The target is a bacterial thioredoxin-dependent peroxiredoxin.

Target sequence: MARLSNGQRFPNLQVPAVGGGTLNLPDDLAGQFGVVLIYRGSWCPYCNAQLAAFQRANDTLTALGVRVAALSSDDEEASRQLVESRRLGFPVGHSADIATVAEATGAYVNDEPHHLQSTGFVLAPDGTVLTAVYSSGAIGRLVPDDVAGLVRYIQEHS

Starting binder: GFYEVELTIYINGEEIYDTEFFFAESDEEAIERAKEIAEEVAKFYGSDSYYFIADASVIGTGSSFRYEEEKR

Predicted starting complex, target first:
């Protein structure tokens, strides 16, 4: 599956959202910088830490003109429990089809147990990919300080 | 500058792929960051022996380099 290249449009993805409705990417993030976090699942301590870190950074990112969304193949109940326990204030998609997301984004897939690997994207306001973090293993993932740094750098050099 | 780095880490007979981006003041600093990431991955997989390749580019320039290292 092909990774997204810098400058490429983020593909259209629709997944159910915790709390009701649909998370529609990239459109729900359009008009500002976007962060899309594909995570392994609520069972993953690294993913819990990542999402909590993005929540702690959410006010800073909002002030920089950055909006965050996350999604996984977790079912609705697991995803709702994660949102509640971590008090996540950004949209969280659930029940993503693993094959569909992997084909669209190039995200790596773990076969056993079956889940998406952590994958992060930083999007321009028009929905084009500025950069991405892919991992075939458990560790690599996008972090909020790197997002903030990149956006500040772009704003200072544009 | 901002660096985009593609790491390929060979550990326990497997290939692990990580892409990263971060700010660094120099290529040498970017290499040190890549080494730290490779070491963290190796610790997770329980090995002190690995080989990695870092393919790095600086965002907005066209400058790039490759670094590789075997750790034992």
């Amino acid at each position: 599956m092909a990774r997204l290249s810098n400058g490429q449009r983020f593909p259209n993805l629709q997944v159910p959202a915790v709390g009701g409705g649909t998370l529609n990417l990239p459109d729900d993030l359009a008009g500002q910088f976007g962060v899309v976090l594909i995570y392994r699942g609520s069972w993953c301590p690294y993913c819990n830490a990542q999402l909590a870190a993005f929540q702690r950074a959410n006010d800073t990112l909002t002030a920089l003109g950055v909006r965050v969304a996350a999604l996984s193949s977790d079912d609705e109940e697991a995803s709702r429990q994660l949102v509640e326990s971590r008090r996540l204030g950004f949209p969280v998609g659930h029940s993503a089809d693993i094959a569909t997301v992997a084909e669209a984004t190039g995200a790596y897939v773990n076969d056993e147990p079956h889940h998406l690997q952590s994958t992060g994207f930083v999007l321009a306001p028009d929905g084009t990919v500025l950069t991405a973090v892919y991992s075939s293993g458990a560790i690599g993932r996008l972090v909020p300080d790197d997002v903030a740094g990149l956006v500040r750098y772009i704003q200072e050099h544009s | 500058g901002f660096y985009e780095v593609e790491l390929t880490i060979y550990i326990n007979g497997e290939e692990i792929y990580d892409t990263e981006f971060f700010f660094a003041e120099s290529d040498e600093e970017a290499i040190e960051r890549a080494k730290e990431i490779a070491e963290e991955v190796a610790k997770f997989y329980g090995s002190d022996s690995y080989y990695f390749i870092a393919d790095a580019s600086v965002i907005g320039t066209g400058s790039s380099f490759r670094y590789e290292e075997e750790k034992r």

All structures and binding outcomes here are model predictions, and experiments could show something different.

Round 1 makes the binder swaps F21D + V41A. F21, on strand 2, sits against target V122, T131, V133, L142, D146 and L150, while V41, on the helix, touches target I139. By the model, the variant is far less likely to bind than the start, which remains the current lead. No reliable pose emerges. A charge in that mostly nonpolar patch is a plausible cause, though both swaps remove hydrophobic surface.

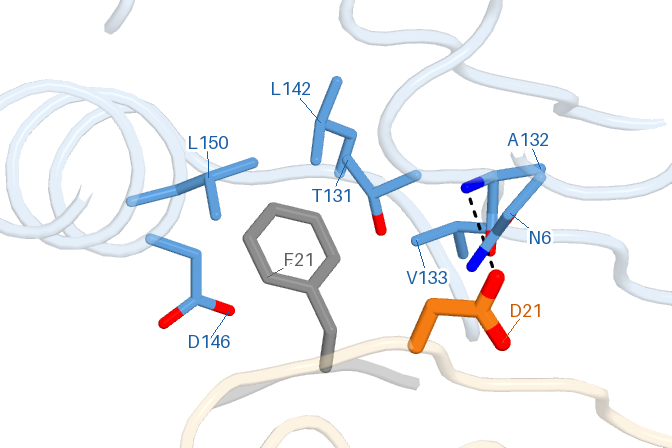
F21D, with the old side chain gray, the new one orange, and target residues including V133, L142 and L150 blue. The close-ups each come from a single predicted structure, whose polar contacts are dashed; the text follows the consensus of the predictions, so the two can differ.

Round 2 tries F2H + Y17S. F2, on strand 1, rests on target helix residues G149, L150 and Y153. Y17, on strand 2, touches target Y108 and S136 and pairs with the S136 backbone. Predicted binding becomes far less likely. The model cannot place the binder, perhaps because two large rings give way to smaller, more polar groups.

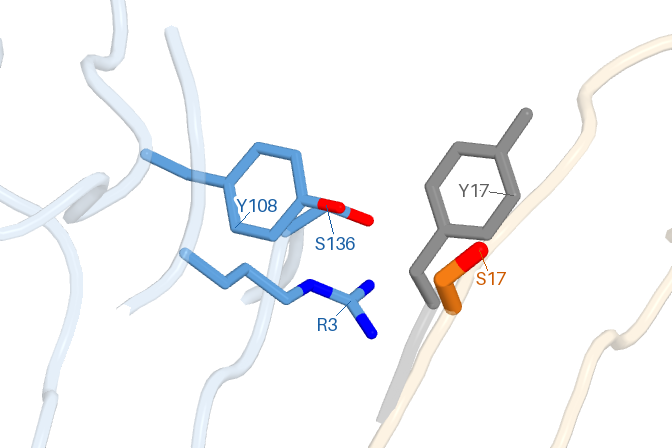
Y17S laid onto the earlier pose, near target R3, Y108 and S136.

Round 3 changes strand 2 with D18H + T19I + F22T. T19 hydrogen-bonds to the target backbone at A132 and Y134, while D18 and F22 only graze the target. The model rates this less likely to bind. I19 keeps the Y134 backbone pairing and H18 meets target G140, but the pose shifts and binder E4 loses its bonds to target N6 and T131. Losing the hydroxyl at 19 may contribute.

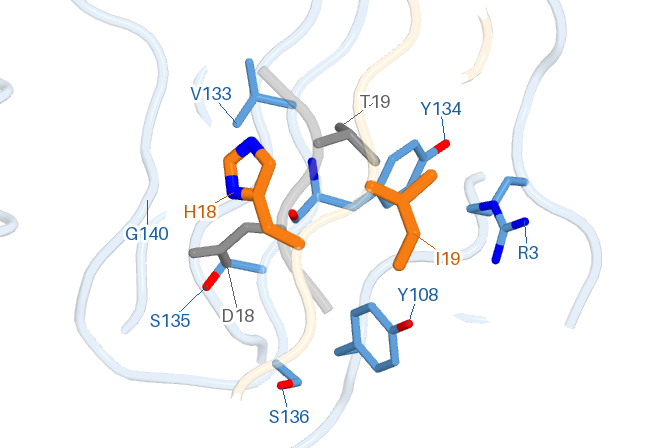
T19I + D18H, with target residues including R3, Y108, Y134 and G140.

Round 4 is E20K + F44M. E20, on strand 2, brushes target V133 and G140, and F44, on the helix, lies against target Y46, A138 and I139. Binding is again less likely, by the model. K20 forms a salt bridge with target D146, but M44 holds no steady contact and the shifted binder loses its backbone pairing with target S136. The ring at 44 may help hold the pose.

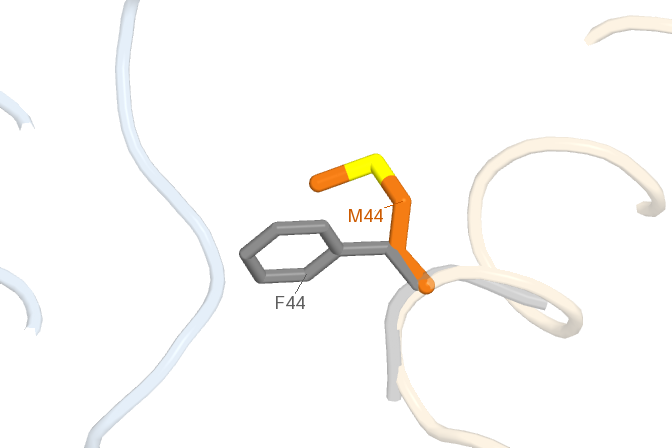
F44M, with the old binder laid onto the new pose and no target residue close enough to draw.

Round 5 brings F2Y + E6M to strand 1, where F2 covers target G149, L150 and Y153, and E6 forms a salt bridge with target R3. The pair is predicted less likely to bind. With no dependable pose, the cost of the added hydroxyl cannot be told from that of the lost charge.

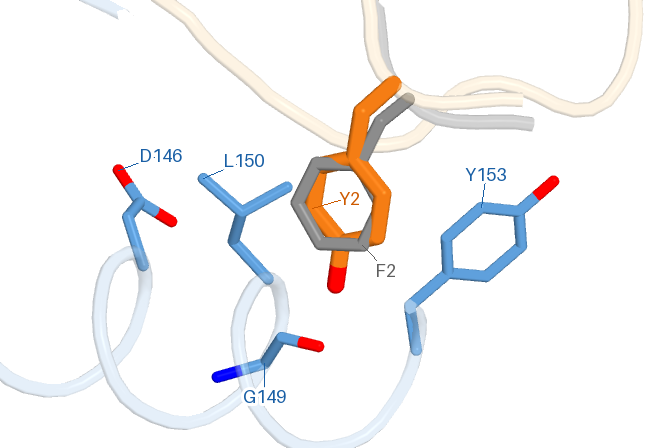
F2Y beside target D146, G149, L150 and Y153.

Round 6 tests F2N + I16F, replacing the same ring and a strand 2 residue that skims target S136 and G137. The model finds binding far less likely. It offers no trustworthy pose, but asparagine is probably a poor cover for target L150.

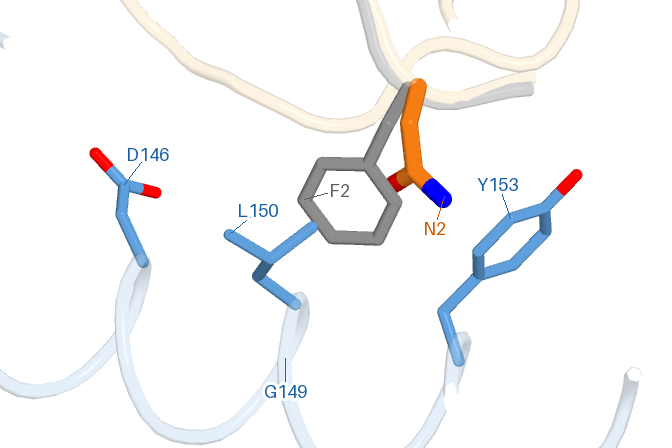
F2N laid onto the earlier pose, near target G149, L150 and Y153.

Round 7 combines E4S + Y17W + E40F. E4 hydrogen-bonds to target N6 and T131, Y17 meets target Y108 and S136, and helix residue E40 has no steady partner. The result is far less likely to bind, by the model. Its placement is uncertain, so lost bonds at 4 and crowding at 17 are only guesses.

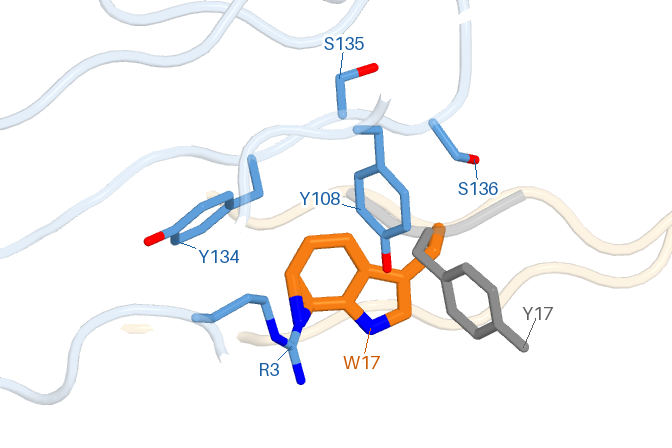
Y17W among target R3, Y108, Y134, S135 and S136.

Round 8 makes T19S + G60D. T19 bonds to the backbone of target A132 and Y134, while G60, in a loop, has no lasting contact. The model finds this more likely to bind, and it becomes the current lead. S19 keeps the bonds to Y134 and D60 hydrogen-bonds to target Y153. Binder Y17 gains packing on target R3 and Y134, while binder E6 loses its salt bridge. Keeping a hydroxyl at 19 while adding a loop contact may explain the gain.

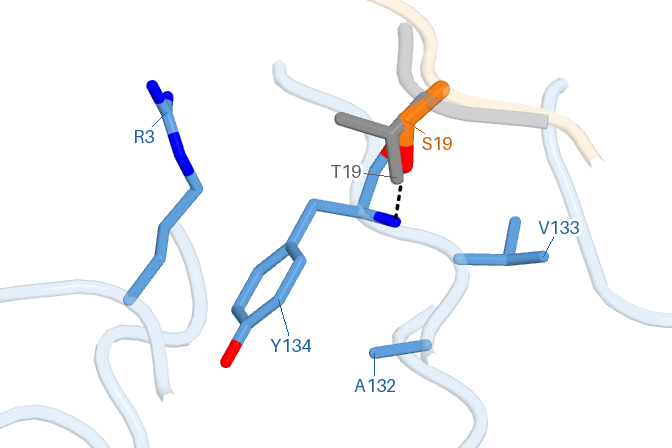
T19S beside target R3, A132, V133 and Y134.

Round 9 applies Y17L + D60F. Y17 now touches target R3, Y108 and Y134, and D60 bonds to target Y153. Binding comes out less likely in the prediction. L17 keeps the backbone bonds to target S136 but loses the ring's packing, while F60 lies on target L150, Y153 and I154. That new nonpolar contact apparently does not repay the losses.

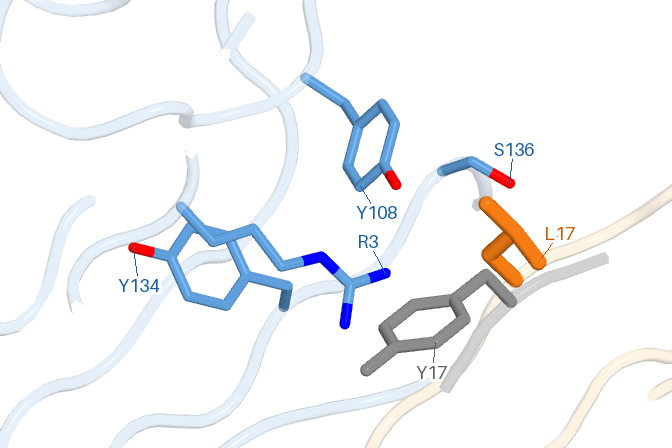
Y17L near target R3, Y108, Y134 and S136.

Round 10 tries F2M + E15W + F44L. F2 rests on the target helix around L150, E15 grazes target S136, and F44 meets target Y46, A138 and I139. By the model, binding is far less likely. There is no settled pose, possibly because aromatic contacts at two separate patches go at once.

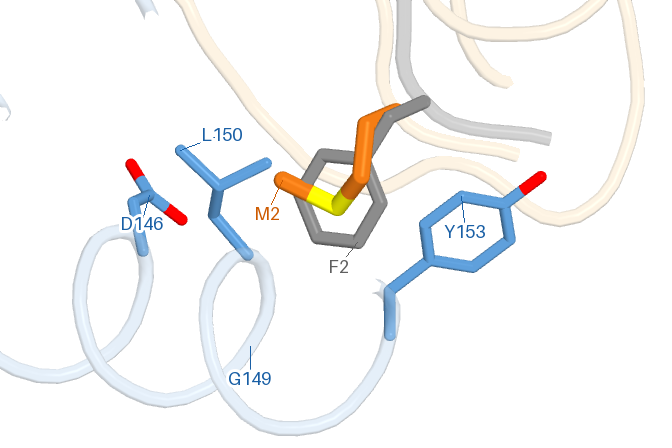
F2M beside target D146, G149, L150 and Y153.

Round 11 is E6R + Y17A. E6 now only brushes target R3, while Y17 leans on target R3, Y108 and Y134. This variant is predicted far less likely to bind. The model cannot position it reliably; charge repulsion near R3 and removal of the ring are both plausible causes.

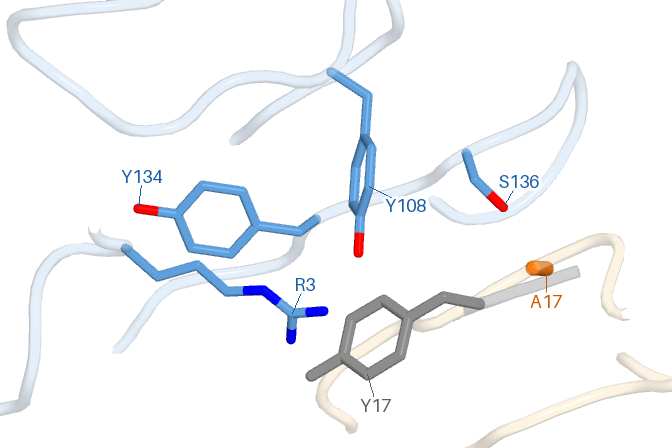
Y17A near target R3, Y108, Y134 and S136.

Round 12 tests D18N + F21Y + D60E. D18 hydrogen-bonds to target S135, F21 fills the patch around target V133 and L142, and D60 bonds to target Y153. The model judges binding less likely. N18 bonds to the target I139 backbone, E60 touches Y153 without the hydrogen bond, and Y21 retains only target T131 and L150. Its hydroxyl may fit that nonpolar patch poorly.

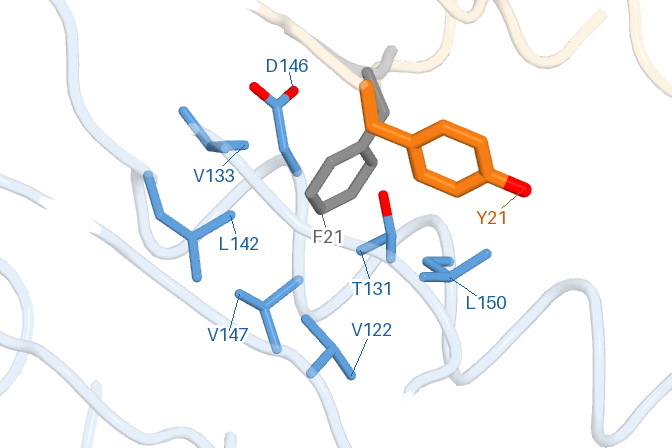
F21Y with target residues including T131, V133, L142 and L150.

Round 13 makes D18N + F21L + F44Y. D18 and F21 start from those same contacts, and F44 lies on target Y46, A138 and I139. This design is more likely to bind, by the model, and becomes the current lead. N18 bonds to both target S135 and the I139 backbone, Y44 keeps the ring's contacts, and binder S19 gains a bond to the target A132 backbone. L21 touches only target D146, so the added hydrogen bonds may outweigh reduced packing. D18N also appears in round 12, so it does not ensure a gain.

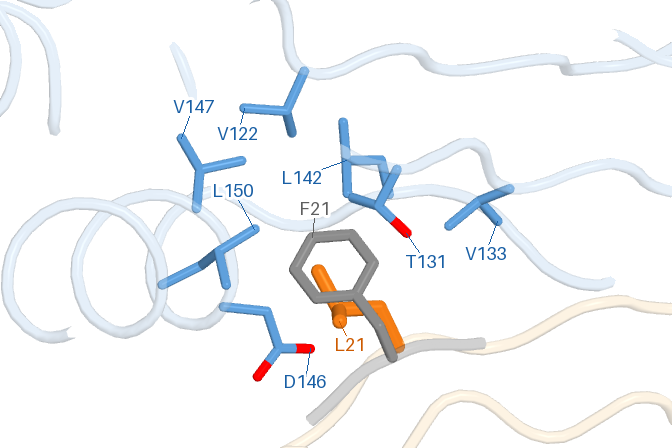
F21L with target residues including V133, L142, D146 and L150.

Round 14 tries L21D + Y44R, where L21 touches target D146 and Y44 covers target Y46, A138 and I139. The modelled chance of binding falls sharply. The binder adopts a different pose, with D21 bonding to target N6 and R44 reaching target V143 and D146. Charges probably suit the original, largely nonpolar sites poorly.

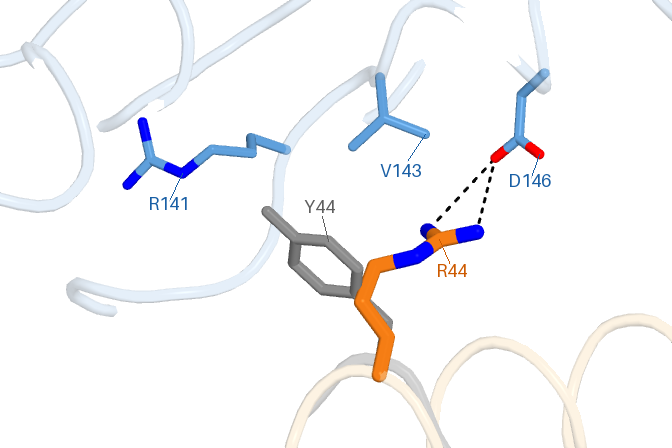
Y44R, with the old binder laid onto the new pose, near target R141, V143 and D146.

Round 15 is N18H + Y44V. N18 bonds to target S135 and I139, and Y44 sits on target Y46, A138 and I139. The model makes this far less likely to bind. H18 touches target I139 and G140 without those bonds, V44 reaches only I139, and binder Y45 loses its bond to the target A138 backbone. Together, these changes likely loosen the hold on this target loop.

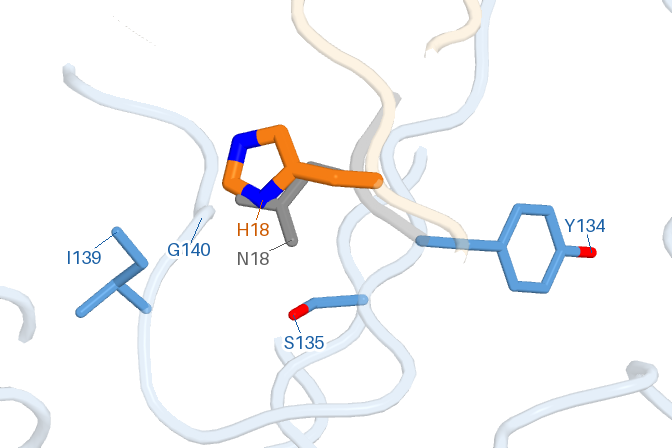
N18H beside target Y134, S135, I139 and G140.

Round 16 combines F2W + V41Y + Y45W. F2 lies on target G149, L150 and Y153, V41 touches target I139, and Y45 bonds to target A138. Binding is predicted to be less likely. W2 adds target D146 and Y41 bonds to target S135, I139 and G140, but W45 has no stable contact and binder N18 loses its I139 bond. Y41 may compete with N18, and tryptophan lacks the hydroxyl of Y45.

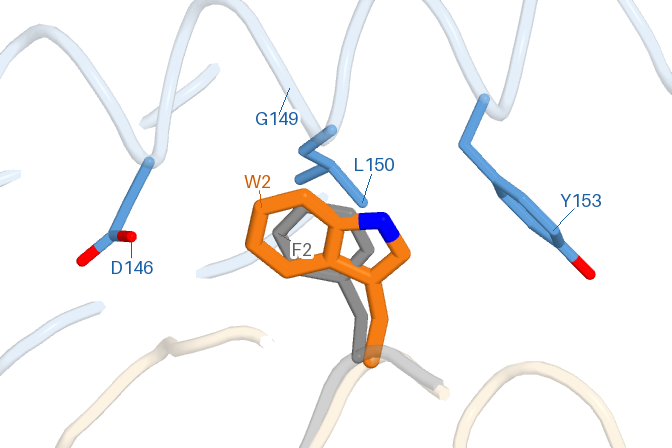
F2W beside target D146, G149, L150 and Y153.

Round 17 makes E20L + V41S. E20 grazes target G140 and V41 rests on target I139. The model rates the variant more likely to bind, making it the current lead. L20 settles against G140, while S41 only skims I139. Binder N18 and S19 gain packing on target S135 and Y134, and binder E6 regains its salt bridge, though binder E4 and Y17 lose contacts. Removing an acid near target D146 may help, but neither swap is tested alone.

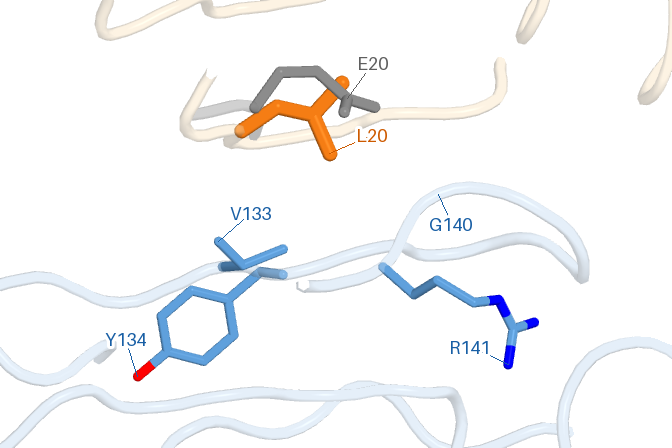
E20L near target V133, Y134, G140 and R141.

The best design carries D18N + T19S + E20L + F21L + V41S + F44Y + G60D. By the model, it is far more likely to bind than the start, and its interface is predicted with confidence.

Final binder: GFYEVELTIYINGEEIYNSLLFFAESDEEAIERAKEIAEESAKYYGSDSYYFIADASVIDTGSSFRYEEEKR

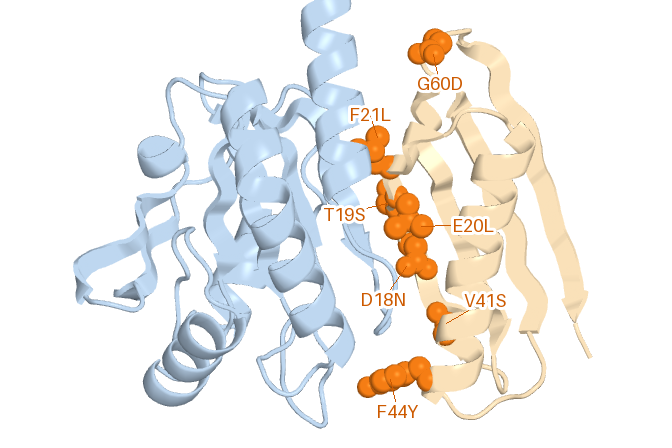
The final complex, with the target pale blue, the binder pale orange and side chains that differ from the start as orange spheres.

The predictions favor a binder strand whose positions 17 and 19 pair with the backbone of target S136 and Y134. Along that strand, they favor tyrosine at 17, asparagine at 18 for target S135, a small hydroxyl side chain at 19, and leucines at 20 and 21, the latter facing target D146 and L150. On the binder helix, they favor an aromatic ring at 44 against target Y46, A138 and I139, with Y45 bonding to the A138 backbone. The best design also places F2 on target L150 and D60 on target Y153, with salt bridges from binder E6 and R33 to target R3 and D146.

Every round changes several residues, so these preferences are inferences. The predictions argue against replacing binder F2 or Y17, putting a charge or tyrosine at 21, using histidine at 18, or giving up the ring at 44.